The target is a LysR family transcriptional regulator substrate-binding protein from Paenibacillus. Its site comprises an exposed strand, a neighboring helix and the surrounding loops.

Target sequence: MHHLTSGEVKLGEGDTLCKHFLLPHLKTYHESFPNIKIQVFNRTTTETITLLKEGKIDIGIVNLPISDLQIDIQESITIQDRFIVGEKYKYLSEEVVSFEKLLDFPIILLEKDGQTRTCIDEFASENGFIIKPEIELGSLDLLVEFTRNGFGIACVISEFIKAELSLGNLFEIQLEKPIPSRKVGIIKRKSTPLSVAANHLHNMLVATN

Starting design, a 75-residue minibinder: RRRFSRALRRIIRLLASGSYKDVRLTYREESPDGSEVEADLTLLHEDGSEEEYELELRYRNRRRVRIRIRRVRRR

Modelled complex:
Amino acid sequence: MHHLTSGEVKLGEGDTLCKHFLLPHLKTYHESFPNIKIQVFNRTTTETITLLKEGKIDIGIVNLPISDLQIDIQESITIQDRFIVGEKYKYLSEEVVSFEKLLDFPIILLEKDGQTRTCIDEFASENGFIIKPEIELGSLDLLVEFTRNGFGIACVISEFIKAELSLGNLFEIQLEKPIPSRKVGIIKRKSTPLSVAANHLHNMLVATN
Amino acid sequence: RRRFSRALRRIIRLLASGSYKDVRLTYREESPDGSEVEADLTLLHEDGSEEEYELELRYRNRRRVRIRIRRVRRR
């Protein structure tokens, strides 16, 4: 073990929820390389691609699909927005439900950040609706607590709350037409090799799942 | 008379029952017609760290209150 004793890795992400994917990996990385400085830039997908091509970040984490001839794209986890409820609304999880019916209830979403609401907003539009959430929250922890306490029906990437779901007090709603899944992509420039520090992190992110 | 007192009480009660060491809400402003309230929300963790949020309450119609809690970004 030695000698990644100093250096810097710059990351761009196009979605606040990518932090929830990224944070466990950063913790593991830091345990192995405690002296490497990690900078995280919260940007839209388009801005992340631009920074990557300008050499201002080493690695981008974005929702797929994207297309760019100068960028190497590695697929990572598949994520899907799902509706969840606490005990107060558990009865909605006991049958297959239309999206239209759910809109009669208070909707809880995370605040918009980059691409956070694009998938659910597009899904709603394709079904002839606009979602106007009654509750917008700035963290996943708050979303889970508000949902558990019966403030409404939350829409959230279920992959990021597996532990909370396993406790048995949050229940997933089955939609007649599910919200489409998507993949998280790990991106880098094709033309420029990563530093040793950045390459280790990149390999960790693309090996994951 | 505060139009949002029930909603604020529910939010404070929920957060005070959670894993936070302390919850502080500081009233910041109310719109002239009383249809919106903004406040600063600070959540103190057991390890001494703090999370800061901006809380906004707004009527959608005369009976429904929209709740937004946004993370304060440091620059």

All structures are computed, and each effect reflects a prediction about the interface rather than a measurement. Each variant is made from the best design so far, called the reference, and compared with it. Residues cited with numbers above 75 are the target's, and the rest are the binder's.

At the start, the binder's fourth strand pairs with the target strand through backbone hydrogen bonds, from I67 to E134 and E136 and from I69 to E136 and G138. Binder R64 forms a salt bridge with E134, as R66 and R68 do with E136. On the binder's helix, R10, I11 and L14 cover the target patch around F146 and F151.

Following R60->L and R66->T, predicted affinity decreases, and the starting design remains the reference. In the third strand, L60 rests against target K132 but cannot keep arginine's hydrogen bond to its backbone. T66 gains a hydrogen bond to the P133 backbone and gives up the E136 salt bridge. The bridge from R64 to E134 also disappears, so reduced charge pairing may contribute.

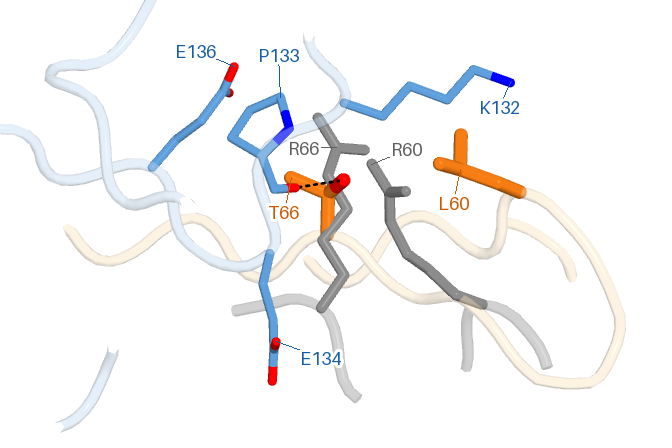
R66->T and R60->L near target K132, P133, E134 and E136, with old side chains gray, new ones orange and target residues blue. Here and below, any dashes link polar atoms that lie close in one sampled model; a bond that most other predictions lack is treated as absent in the text.

The Y53->L, R66->P, I69->L variant is predicted to be a far worse binder than the reference. Y53, in the third strand, had lain against target G138 and L142, and I69 against L137 and F146, but no reliable complex emerges now. Proline may distort the pairing strand, although its effect cannot be separated from the others.

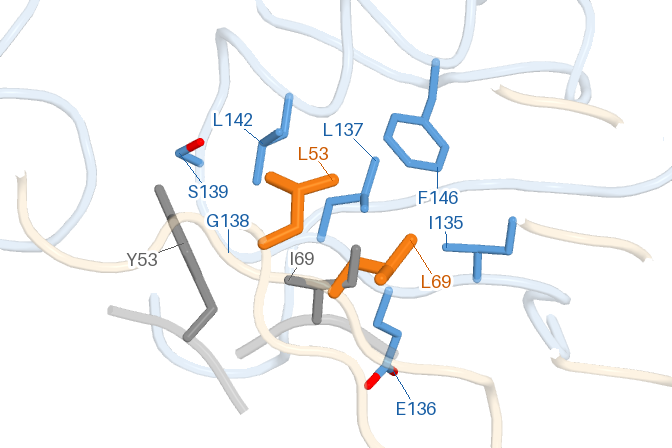
I69->L and Y53->L near target I135 to S139, L142 and F146.

Variant I69->Q, R73->Y shows a large loss in computed affinity. The binder cannot be placed with confidence. Loop residue R73 had no lasting target contact, so the likelier cause is a polar glutamine where isoleucine met the hydrophobic target residues L137 and F146.

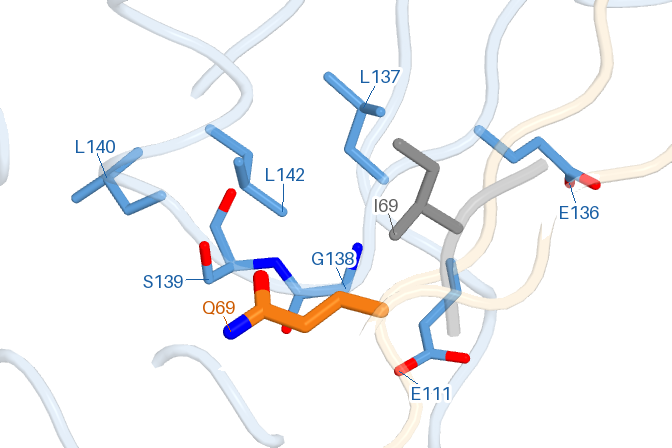
I69->Q, laid onto the earlier design's pose, near target E111, E136 to L140 and L142.

With L14->F, Y20->A and I69->V, the binder is predicted to rank above the reference, and all three swaps are carried forward. F14 keeps leucine's contacts with target E145, F146, N149 and F151, and its ring plausibly suits these aromatic neighbors. V69 retains the backbone bonds and the L137 contact but no longer reaches F146, while A20, in a loop, loses a glancing contact with L142. Binder R10 gains a hydrogen bond to the G150 backbone, though it nears the like-charged K88, and I11 now meets I135. No single swap can be credited.

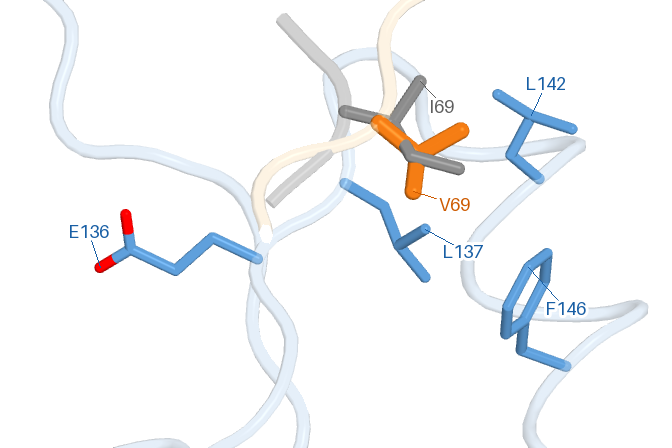
I69->V near target E136, L137, L142 and F146.

The expected effect of R10->E, F14->Y and R66->A on affinity is strongly detrimental. E10 loses the bond to target G150 and only grazes F151, and A66 loses the E136 salt bridge. Y14 hydrogen-bonds to N149 but leaves E145. Removing the like charge near K88 apparently does not offset these losses.

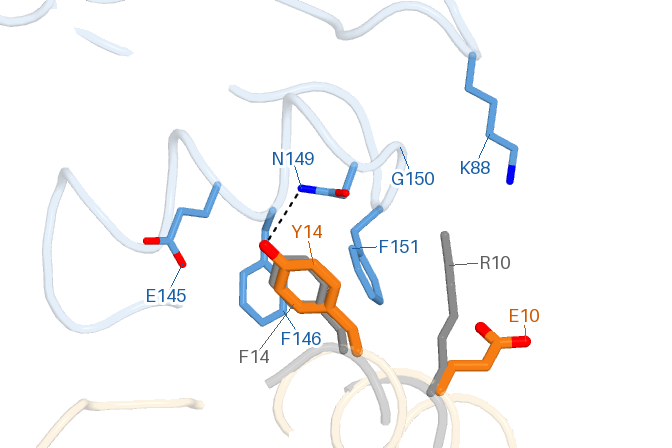
F14->Y and R10->E near target K88, E145, F146 and N149 to F151.

Together, R66->T and R68->L make the binder bind better in the prediction, and this variant becomes the reference. Both fourth-strand arginines give up salt bridges to target E136. T66 instead hydrogen-bonds to the P133 backbone and touches P133 and E136, while L68 lies across E111, E136 and L137. Binder R58, in the third strand, takes over the pairing with E136, and R60 settles against K132. Since R66->T fared worse alongside R60->L, its value may depend on its neighbors, or L68 may supply the gain.

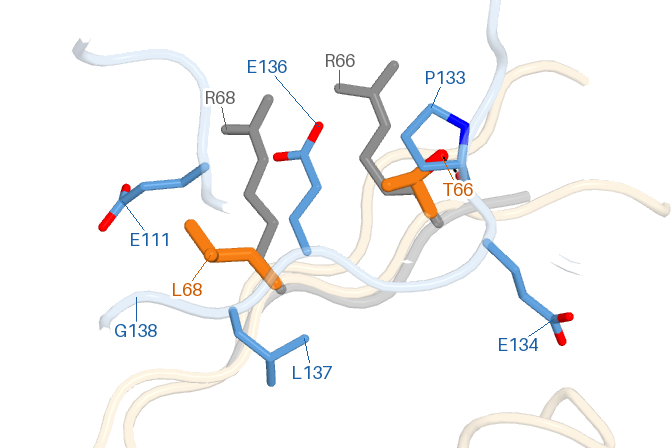
R68->L and R66->T near target E111, P133, E134 and E136 to G138.

After R10->E and F14->W, modelled affinity decreases sharply. W14 keeps phenylalanine's partners and adds a hydrogen bond to target N149, whereas E10 again loses G150 and most of its contact with F151. Binder L68 also leaves L137, and R71 loses a salt bridge to E145. Glutamate, common to two large losses, is suspect, but both variants also enlarge residue 14.

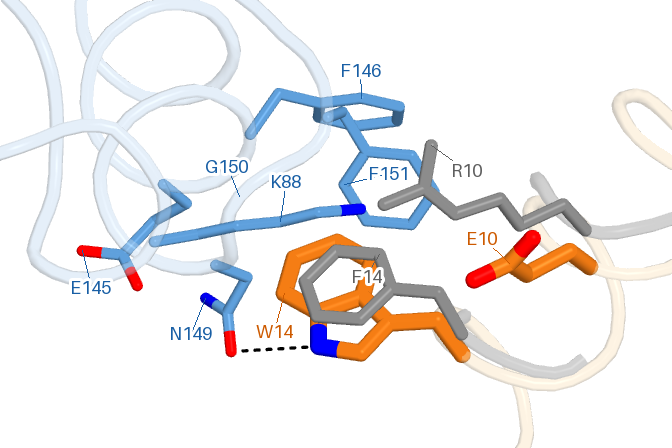
F14->W and R10->E near target K88, E145, F146 and N149 to F151.

The L8->V, Y27->L, R60->L variant is predicted to be about as good a binder as the reference, which is kept. Position 8 in the helix and position 27 in the first strand have no stable target contact before or after. L60 touches target K132 as arginine did, suggesting that a positive charge is dispensable here.

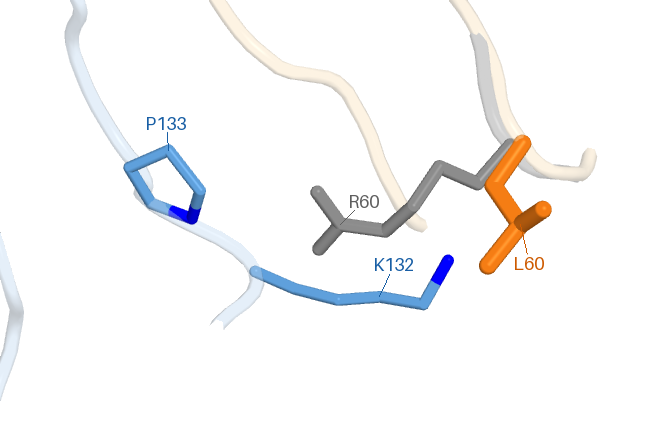
R60->L near target K132 and P133.

Variant K21->A, L43->I shows essentially no change in computed affinity and is not retained. These positions, in the first and second strands, do not engage the target with either side chain, which probably explains the tolerance.

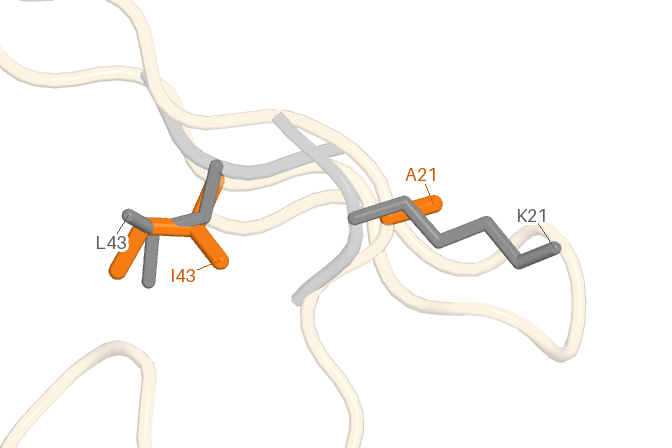
K21->A and L43->I, with no target residue close enough to draw.

With A7->F, Y53->L and R60->K, the binder is expected to rank far below the reference. No dependable binding mode is found, and the former contacts explain little: helix residue A7 had none that persisted, Y53 only brushed target L142, and R60 touched K132. A bulky F7 or the loss of Y53 might disturb the binder's own fold.

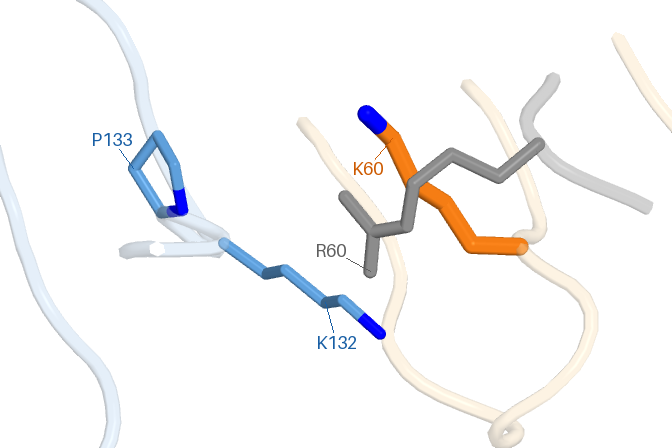
R60->K near target K132 and P133.

No appreciable effect on affinity is expected from S35->T, V37->A and N61->T, and the reference stands. The positions lie in a loop, the second strand and the third strand, respectively, and none holds a target contact in either design.

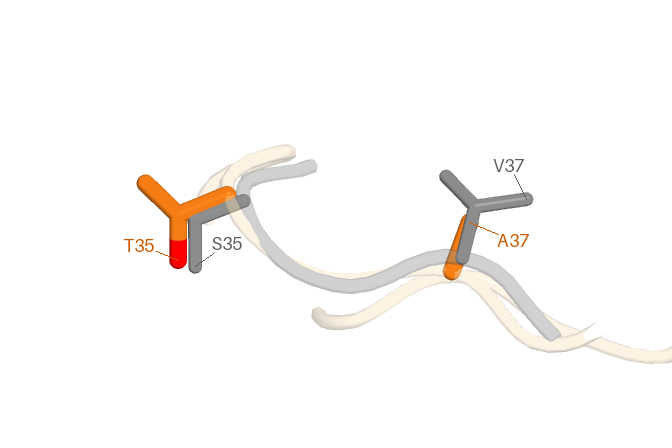
S35->T and V37->A, with no target residue close enough to draw.

R10->Y and R60->D are predicted to make the binder bind worse. Y10 still rests on target F151 but lacks the hydrogen bond to G150, and the short D60 no longer holds K132. Either loss could account for the decline.

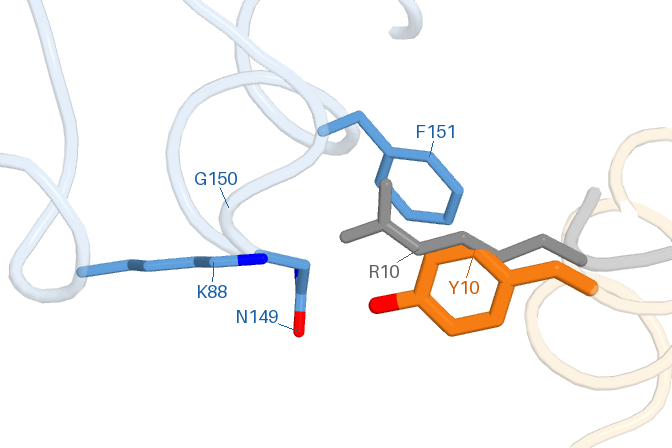
R10->Y near target K88, N149, G150 and F151.

Predicted affinity falls steeply following R10->V and L15->I, both in the helix. R10 had engaged target G150 and F151, and L15 had touched F146, but the variant's placement is uncertain. Valine lacks arginine's reach, and two beta-branched residues may also destabilize the helix.

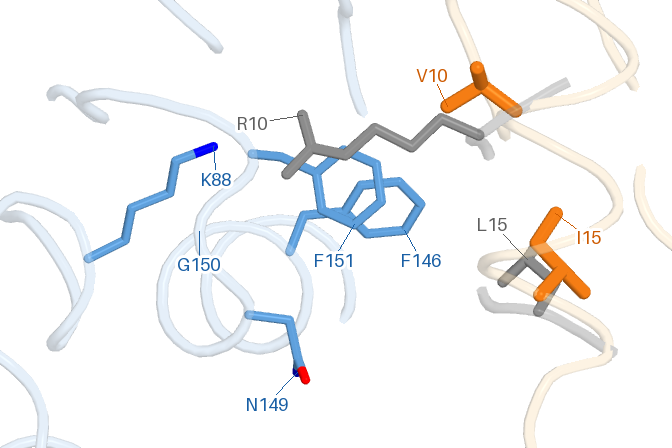
R10->V and L15->I, laid onto the earlier design's pose, near target K88, F146 and N149 to F151.

The F14->Y, Y53->Q, R58->F variant is modelled as a far worse binder than the reference. Its contacts cannot be assigned reliably. Phenylalanine cannot replace R58's salt bridge to target E136, and the other swaps add polarity near F146, F151 and L142, so any of the three may contribute.

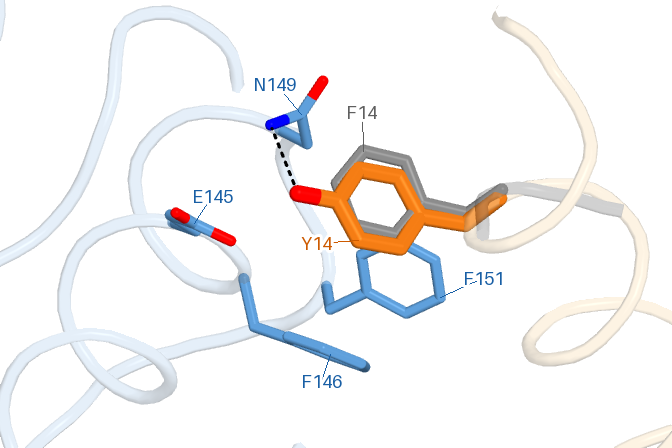
F14->Y near target E145, F146, N149 and F151.

Variant R10->W, R58->N, V69->N shows a large loss in predicted affinity. No trustworthy complex results. The swaps remove the side chains that bonded to target G150 and E136 and put a polar amide where valine met L137, plausibly weakening both helix and strand contacts.

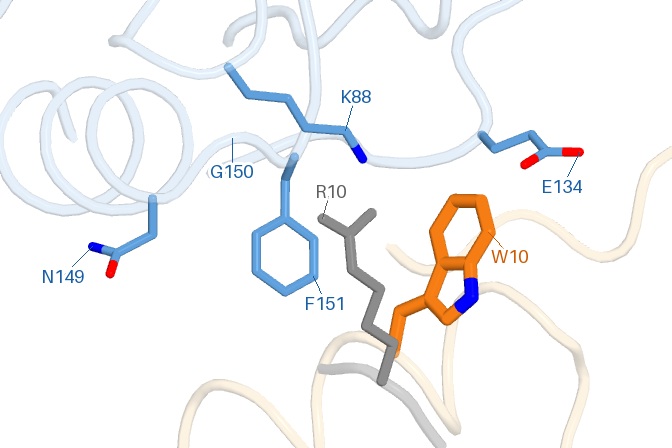
R10->W near target K88, E134 and N149 to F151.

The best design overall carries L14->F, Y20->A, R66->T, R68->L and I69->V. It is predicted to bind far better than the start, with a confidently modelled interface.

Final sequence: RRRFSRALRRIIRFLASGSAKDVRLTYREESPDGSEVEADLTLLHEDGSEEEYELELRYRNRRRVTILVRRVRRR

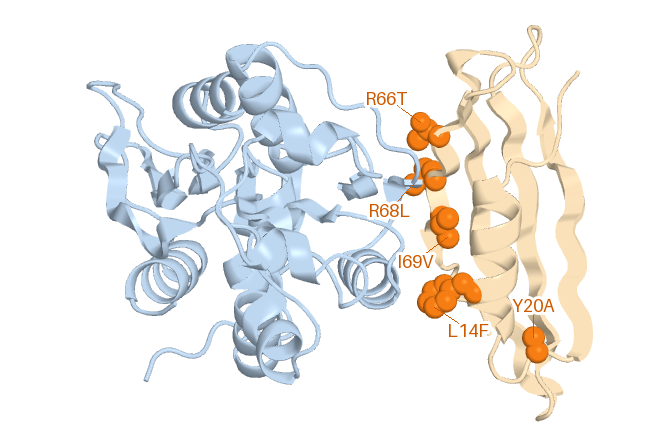
The whole final complex, with the target pale blue, the binder pale orange and side chains that differ from the start as orange spheres.

The predictions favor a binder that pairs its backbone at positions 67 and 69 with target E134, E136 and G138. Along that strand they favor a hydrophobic residue such as valine at 69 against L137, and threonine at 66 combined with leucine at 68. Arginines around it meet the target's acids: R58 with E136, R70 with E111, and R71 with D141 and E145. On the helix, the favored arrangement sets I11, F14 and L15 against the F146 and F151 patch, with arginine at 10 reaching the G150 backbone.

The predictions disfavor polar residues at 69, proline in the pairing strand, tyrosine or tryptophan at 14, and replacement of R10, Y53 or R58, though each was tried only alongside other swaps. Leucine at 60 and several swaps away from the interface are tolerated in the best design, but bring no predicted gain.